# Mutating a nanobody against a bacterial CPCC family protein

The target, a bacterial cysteine-rich protein of the CPCC family: MGSGRRRRRGRRVSCPCCRHRTLAKRGDYVICPVCFWEDDGSDDLDRVGGPNGDLTLAQARRNYAALGACEEEFRHAVREPHPAERRGTWTRLDQ

The starting binder, a nanobody: EVQLVESGGGLVQPGGSLRLSCAASDYTSSIYRMGWYRQAPGKGREFVAAINRRGSTSYADSVKGRFTISRDNSKNTVYLQMNSLRAEDTAVYYCAAYGLIPDELKYWGQGTQVTVSS

Co-folded model of the target and the binder:
């Protein structure tokens, strides 16, 4: 019987925008498939001028909460998190 | 579905200029942004510049004032004009395109080498 496992679930880290565990590591310029935020490793809420243009992380978080994506333009390009990706805000260690 | 081909890299002296090009095959309305990234030997990948369909641009702080991203309005092609090149600009430069298809959010080219050396 083959293993069938495709990835190590415990090695995923949280996207700074949606907080779901969608990233292999921080700072790789990967676009989060759940919210469309491109992670350059910054946690600065007010930074502009990176790969996300003039969209700040603070605004991206508010947009995700309201729209399900970091900007309205991307609502139909993102997906719901897989069960293994669930938002890290419910872990006791992250509170 | 989308293939990106970079060109224009090469060897140049400090203070010199190069212009990189990136052509996207089968460009569709699903591509909303294109950009440039670079990776020096032994270092992580770094954002350089991006331009969206509306022409809005963004730049890494390390290249502002020296590099200019642009696009041809009638083509699936973006350019990176690199002026006042420095040794620390030496890297493989990768073109990227940002798609709007679920799970296929970003496409990468194969890279073009830029070497700044005296």
């Amino acid at each position: 019987m083959g293993s069938g496992r495709r990835r190590r679930r415990g090695r995923r880290v949280s996207c700074p925008c949606c907080r779901h565990r969608t990233l292999a590591k921080r700072g790789d310029y990967v676009i989060c498939p759940v919210c469309f935020w491109e992670d350059d490793g910054s946690d600065d809420l007010d930074r502009v001028g990176g790969p996300n243009g003039d969209l700040t992380l603070a605004q991206a978080r508010r947009n995700y909460a309201a729209l399900g994506a970091c900007e309205e333009e991307f609502r139909h390009a993102v997906r719901e998190p897989h069960p293994a990706e669930r938002r890290g805000t419910w872990t006791r260690l992250d509170q | 579905e989308v293939q990106l081909v970079e060109s224009g890299g090469g060897l140049v002296q400090p203070g010199g200029s190069l212009r990189l090009s990136c052509a996207a095959s089968d460009y569709t309305s699903s591509i909303y942004r294109m950009g440039w990234y670079r990776q020096a030997p032994g270092k992580g990948r770094e954002f350089v510049a991006a331009i969206n369909r509306r022409g809005s641009t963004s730049y890494a702080d390390s290249v502002k004032g020296r590099f200019t991203i642009s696009r041809d309005n009638s083509k699936n092609t973006v350019y990176l004009q690199m002026n006042s090149l420095r040794a620390e600009d030496t890297a493989v430069y990768y073109c990227a395109a940002y798609g709007l298809i679920p799970d296929e959010l970003k496409y990468w080219g194969q890279g073009t080498q830029v070497t700044v050396s005296s």

The site combines strand residues Tyr29, Ile31, Phe36 and Glu38, a glycine-rich loop from Gly49 to Gly53, and a helix carrying Glu73, Phe74 and Ala77. Nanobody numbering is sequential along the chain. Every structure and binding outcome here is computed, and none has been measured.

## Round 1: Y59N and K106F

In the binder, CDR2 Tyr59 grazes target Gly49, while CDR3 Lys106 forms a salt bridge with Glu38 and hydrogen-bonds to the Tyr29 backbone. Y59N with K106F is likely a major setback. No reliable pose emerges, possibly because phenylalanine cannot make lysine's polar contacts. The starting binder remains the working design.

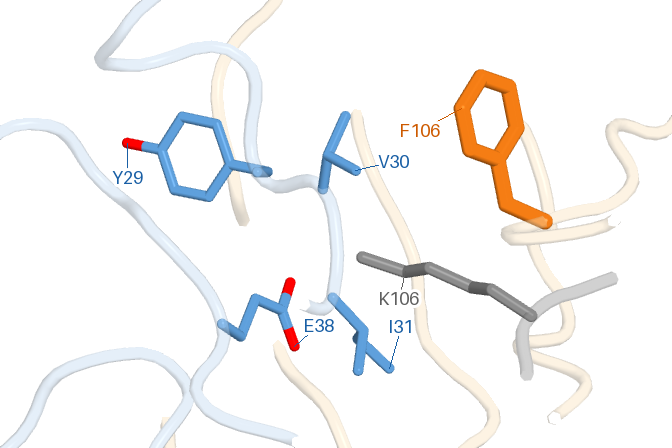
K106F beside target Tyr29, Ile31 and Glu38, with the old side chain gray, the new one orange and the target blue. Each close-up shows one of several predicted models, with close polar atoms joined by dashes; a bond that most other predictions lack is treated as absent in the text.

## Round 2: Y32F, Y98R and I101S

CDR1 Tyr32 rests on target Phe36 and Phe74. In CDR3, Tyr98 packs against Ile31 and hydrogen-bonds to Glu38, and Ile101 has no consistent partner. With these mutations, the binder is predicted to grip better, and all three are kept.

Phe32 lies against target Glu73 and Phe74. Arg98 spans Ile31 and Phe74 and bonds to the Phe36 backbone, while Ser101 only brushes Phe36. Binder Leu100 leaves Ala77, and Asp103 loses its salt bridge to Arg79. Arginine's flexible stem may suit this hydrophobic patch, but the credit cannot be divided.

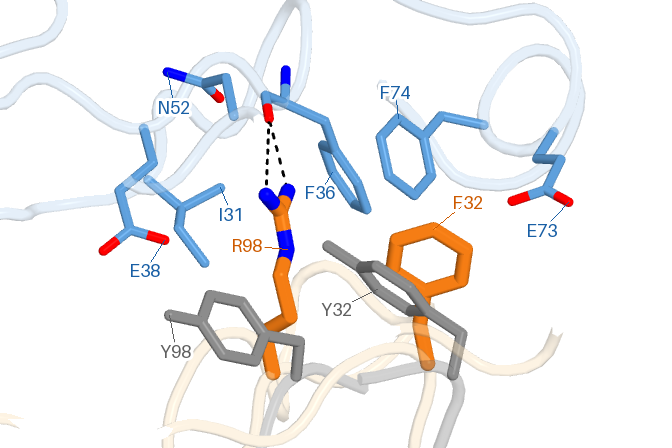
Y98R and Y32F among target Ile31, Phe36, Glu38, Glu73 and Phe74.

## Round 3: S58R and L100F

CDR2 Ser58 hydrogen-bonds to the backbone of target Gly49 and Gly50, and CDR3 Leu100 leans on Phe74. S58R with L100F: a much worse binder, by prediction. Arg58 lies on Gly53, Phe100 shifts to Phe36 and Ala77, and Phe32 leaves Glu73. A new bridge from Arg98 to Glu38 apparently cannot offset these losses. Neither mutation stays.

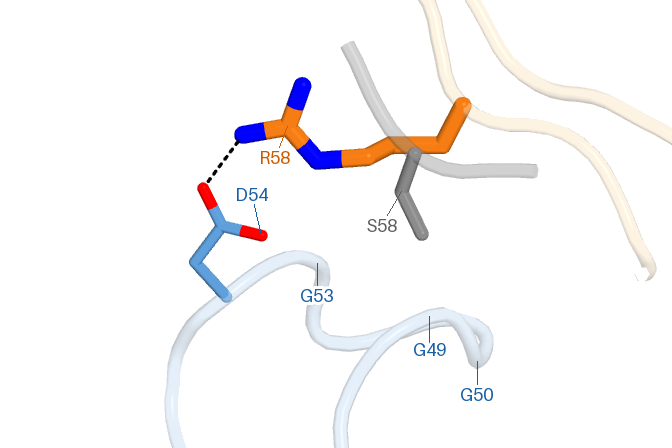
S58R near target Gly49, Gly50 and Gly53.

## Round 4: F32M and S58K

Binder Phe32 covers target Glu73 and Phe74, and Ser58 holds the glycine loop. The computed outcome of this pair is a loss of binding, so it is dropped. Met32 contacts Phe74 and Ala77, Lys58 reaches the Asn52 backbone and Gly53, and Arg98 again bridges to Glu38. Either displaced contact could be responsible.

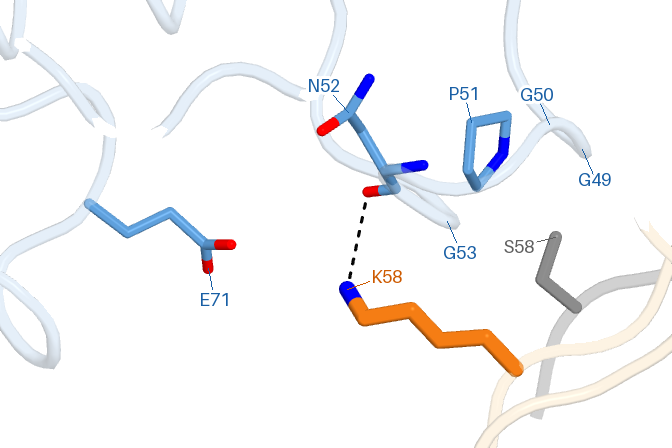
S58K along the target loop from Gly49 to Gly53.

## Round 5: R54H

CDR2 Arg54 forms a salt bridge with target Glu73. Bearing R54H, the binder is expected to bind more strongly, and this becomes the working design. His54 both hydrogen-bonds to Glu73 and packs against it, while neighboring Arg53 takes over the salt bridge. The compact ring probably adds contact without sacrificing the charge pair.

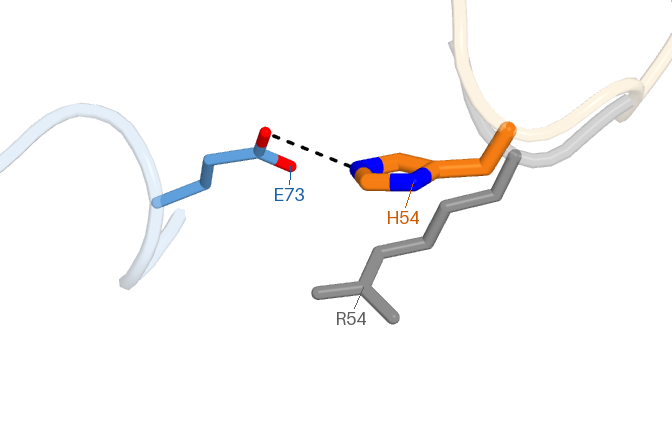
R54H beside target Glu73.

## Round 6: Y59F and R98W

Binder Tyr59 skims target Gly49, and Arg98 touches Ile31, Phe74 and the Phe36 backbone. If Y59F and R98W are introduced, modelled binding weakens sharply, so both are discarded. Phe59 sits much as tyrosine did. Trp98 keeps Ile31 but bonds to Glu38, abandoning Phe74, and Phe32 and His54 stop packing on Glu73. The bulky indole may loosen the hold on the helix.

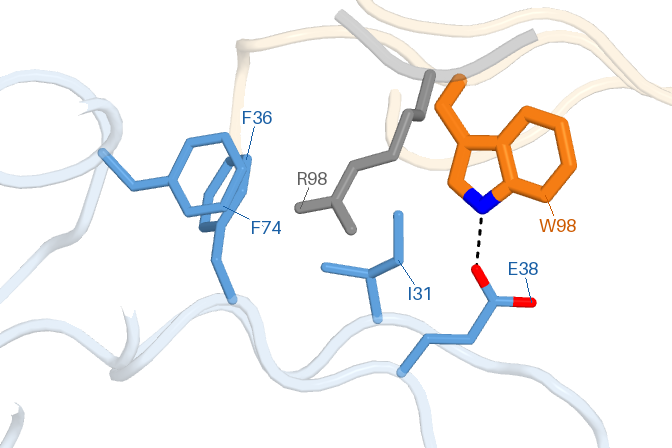
R98W among target Ile31, Phe36, Glu38 and Phe74.

## Round 7: F32L and S101F

Binder Phe32 lies on target Glu73 and Phe74, and Ser101 grazes Phe36. F32L with S101F is likely a wash, and is not kept. Leu32 retains only Phe74, Phe101 finds no lasting partner, and Arg53 and His54 release Glu73. New contacts may compensate: binder Arg98 with Glu38, Leu100 with Ala77 and Trp108 with Tyr29.

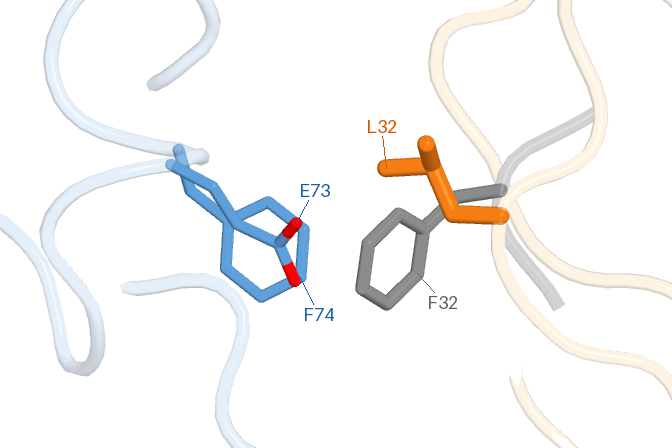
F32L beside target Glu73 and Phe74.

## Round 8: H54R, S58G and L100E

Binder His54 engages target Glu73, Ser58 the Gly50 backbone, and Leu100 Phe74. With all three mutated, the predicted grip is about the same, and the working design stands. The nanobody docks differently, however, with Arg54 on Tyr29, Gly58 near Phe36 and Glu100 near the glycine loop. The tie therefore says little about these positions in the original pose.

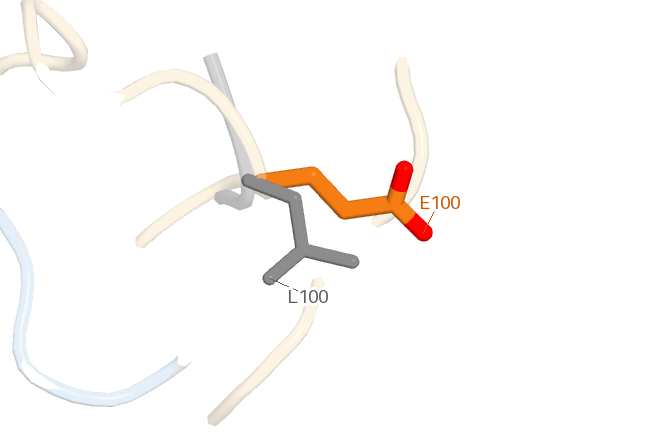
L100E with the old binder laid onto the new pose, and no target residue near enough to draw.

## Round 9: F32Y, H54R and R98Y

Binder Phe32 and His54 share target Glu73, while Arg98 spans Ile31 and Phe74. Restoring their starting residues: a far worse binder in the calculation, and not adopted. Tyr32 packs as phenylalanine did, but Arg54 hardly reaches Glu73, Tyr98 returns to Glu38, and Leu100 leaves Phe74. Again, poorer contact with the helix is a plausible cause.

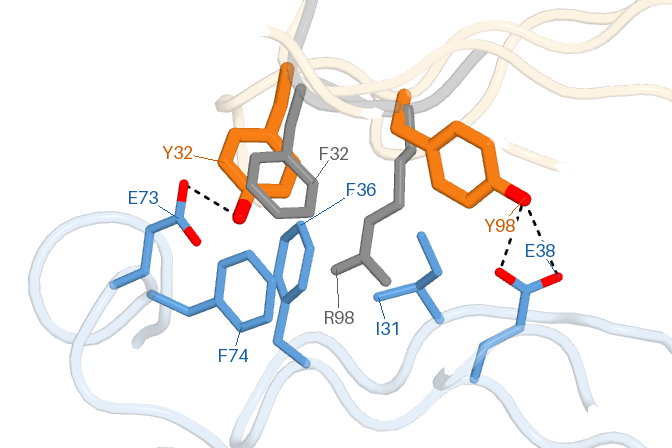
R98Y and F32Y among target Ile31, Glu38, Glu73 and Phe74.

## Round 10: S101P

Binder Ser101 sits at the edge of target Phe36. The predicted outcome of S101P is no real change in binding, so serine stays. Pro101 brushes Phe36 and Ala77, while His54 releases Glu73 and Leu100 releases Phe74. The contacts do not explain why these losses are tolerated.

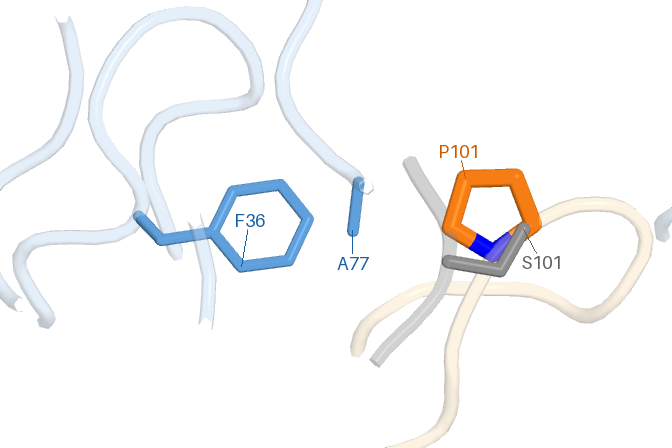
S101P near target Phe36 and Ala77, with the two binders superposed.

## Round 11: R98W, L100F and P102Y

In CDR3, Arg98 and Leu100 both touch target Phe74, and Pro102 rests on Ala77. Bearing these three aromatics, the binder is modelled to bind far less strongly, and they are dropped. Trp98 contacts Ile31 and Phe36, but Phe100 and Tyr102 find no stable partner. Binder Arg33 gains a bridge to Glu38, while His54 stops packing on Glu73. The enlarged loop seems to fit the helix poorly.

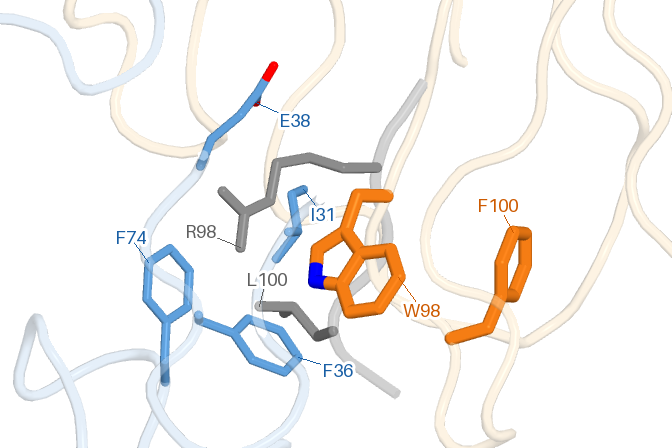
R98W and L100F near target Ile31, Phe36 and Phe74.

## Round 12: F32Y and S58Y

Binder Phe32 packs against target Glu73 and Phe74, and Ser58 bonds to Gly50. If both become tyrosine, binding is expected to stay about the same, and neither is kept. Tyr32 adds a hydrogen bond to Glu73, while Tyr58 trades its backbone bond for packing on Gly53. The effects may cancel, or both may be small.

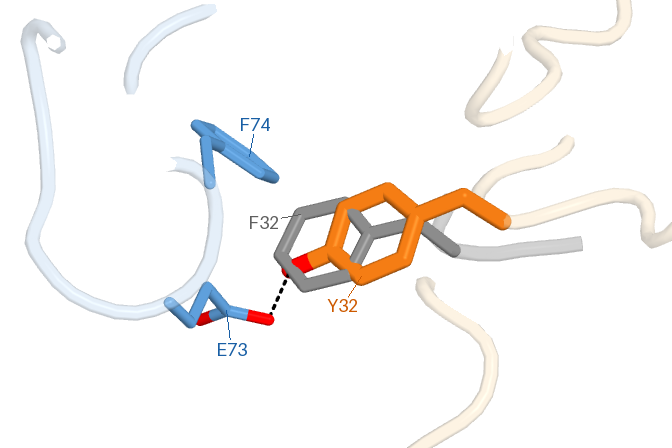
F32Y beside target Glu73 and Phe74.

## Round 13: S58Q

Here binder Ser58, with its bond to the target Gly50 backbone, changes alone. S58Q is likely a large setback, so serine stays. Gln58 lies on Gly53 without that bond, and His54 loses its packing on Glu73. Glutamine is probably too long to make the same bond, and may disturb the rest of CDR2.

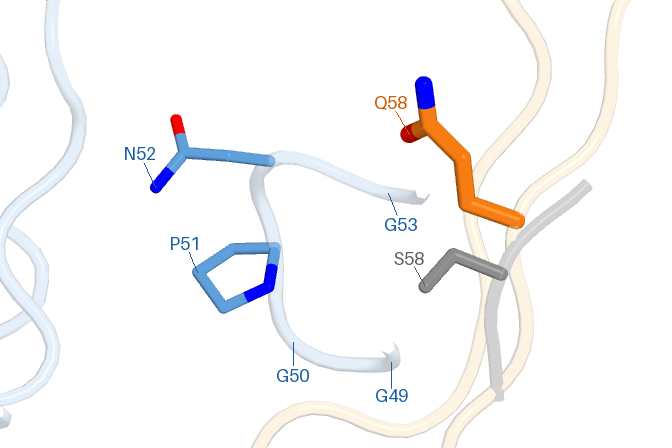
S58Q along target Gly49 to Gly53.

## Round 14: Y59L

Binder Tyr59 makes only glancing contact with target Gly49. With Y59L, the computed grip is about the same, and the mutation is set aside. Leu59 is equally peripheral, suggesting that the ring contributes little.

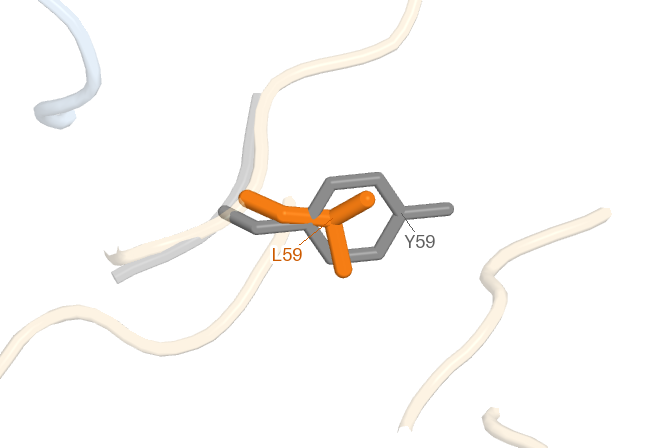
Y59L, with no target residue near enough to draw.

## Round 15: K106M

Binder Lys106 pairs with target Glu38, bonds to the Tyr29 backbone and packs on Ile31. K106M: a worse binder, as modelled, so lysine stays. Met106 preserves the packing but loses the polar contacts, and a new bridge from Arg33 to Glu38 does not make up for them. Since methionine is similar in shape, the charged amine is probably what matters.

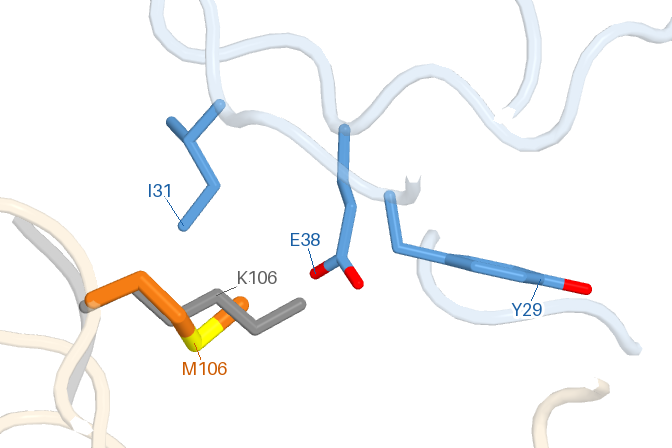
K106M beside target Tyr29, Ile31 and Glu38.

## Round 16: R98N, S101Y and L105I

Binder Arg98 spans target Ile31 and Phe74, Ser101 grazes Phe36, and Leu105 covers Ile31, Pro33 and Phe36. The predicted outcome of this trio is a severe loss of binding, and it is discarded. Without a dependable pose, I can only suspect that a short polar residue at 98 and a β-branched one at 105 spoil the hydrophobic packing.

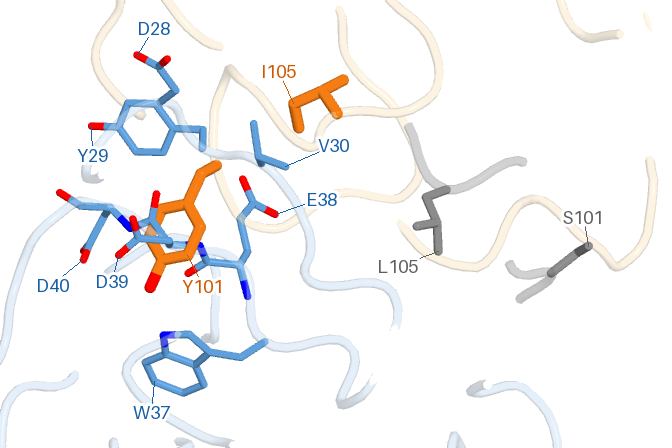
S101Y and L105I laid onto the earlier pose, near target Tyr29, Trp37 and Glu38.

## Round 17: R98L and G99L

Binder Arg98 packs on target Ile31 and Phe74 and bonds to the Phe36 backbone, while Gly99 hardly touches Phe36. Bearing both leucines, the binder is predicted to bind more strongly, and becomes the working design. Leu98 packs against Ile31, Phe36 and Phe74 together, Leu99 stays marginal, and Arg33 bridges to Glu38. Leucine plausibly fills the patch better, though Leu99 could also help by restricting the loop.

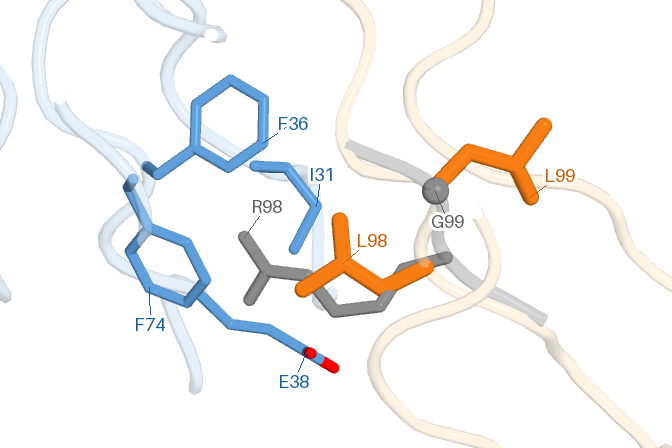
R98L and G99L near target Ile31, Phe36, Glu38 and Phe74.

## Round 18: S58N

Binder Ser58 bonds to the backbone of target Gly49 and Gly50. If S58N is introduced, computed binding stays about the same, so serine remains. Asn58 keeps the Gly50 bond and adds packing on Gly53. Being shorter than glutamine, it apparently still fits.

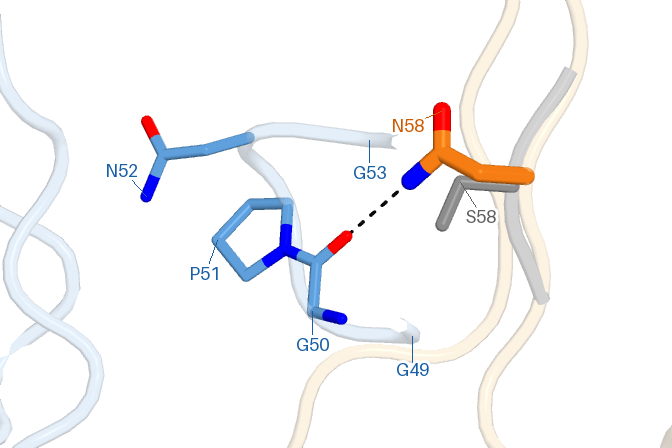
S58N along target Gly49 to Gly53.

## Round 19: F32W, S58A and Y59K

Binder Phe32 sits on target Glu73 and Phe74, while Ser58 and Tyr59 face the glycine loop. This combination is likely a major setback, and is dropped. The pose shifts: Trp32 moves to Tyr29, Glu38 and Pro51, Ala58 to Phe36, and Lys59 toward Ala77, while Arg53 loses its bridge to Glu73. A larger ring and a missing hydroxyl may both unseat the binder.

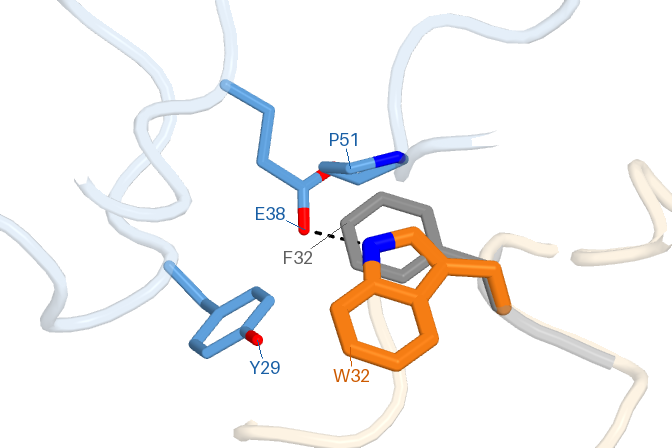
F32W near target Tyr29, Glu38 and Pro51, with the old binder laid onto the new pose.

## What this target wants

The best design comes from round 17 and carries Y32F, R54H, Y98L, G99L and I101S: EVQLVESGGGLVQPGGSLRLSCAASDYTSSIFRMGWYRQAPGKGREFVAAINRHGSTSYADSVKGRFTISRDNSKNTVYLQMNSLRAEDTAVYYCAALLLSPDELKYWGQGTQVTVSS

Its interface is modelled with confidence, and its predicted binding is far better than the starting nanobody's.

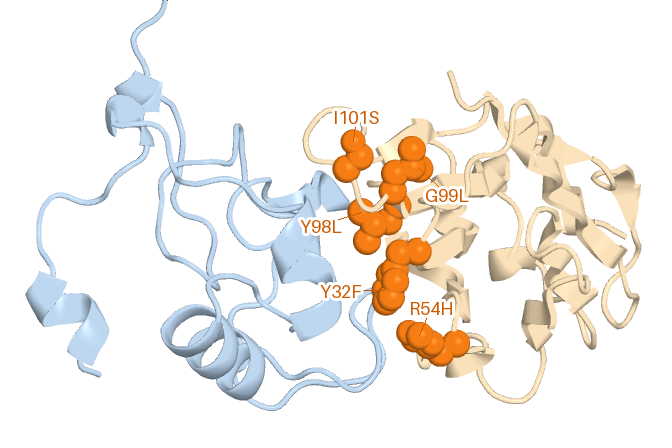
The final complex, with the target pale blue, the binder pale orange and mutated side chains as orange spheres.

The predictions favor moderately sized hydrophobic residues over target Ile31, Pro33, Phe36 and Phe74, supplied by binder Leu98, Leu100, Leu105 and Phe32. Around that patch, they favor positive partners for the glutamates: Lys106 and Arg33 for Glu38, and Arg53, helped by His54, for Glu73. The glycine loop offers backbone hydrogen bonds, which suit serine or asparagine at binder position 58. Framework Tyr37, Phe47 and Trp108 pack on target Tyr29, though none was mutated.

On their own, glutamine at 58 and removal of the charge at 106 weaken predicted binding. Aromatics introduced at 98 or 100, arginine or lysine at 58, and tryptophan at 32 also look worth avoiding, though they were tried only in combinations. Binder positions 59 and 101 are peripheral and tolerate some change.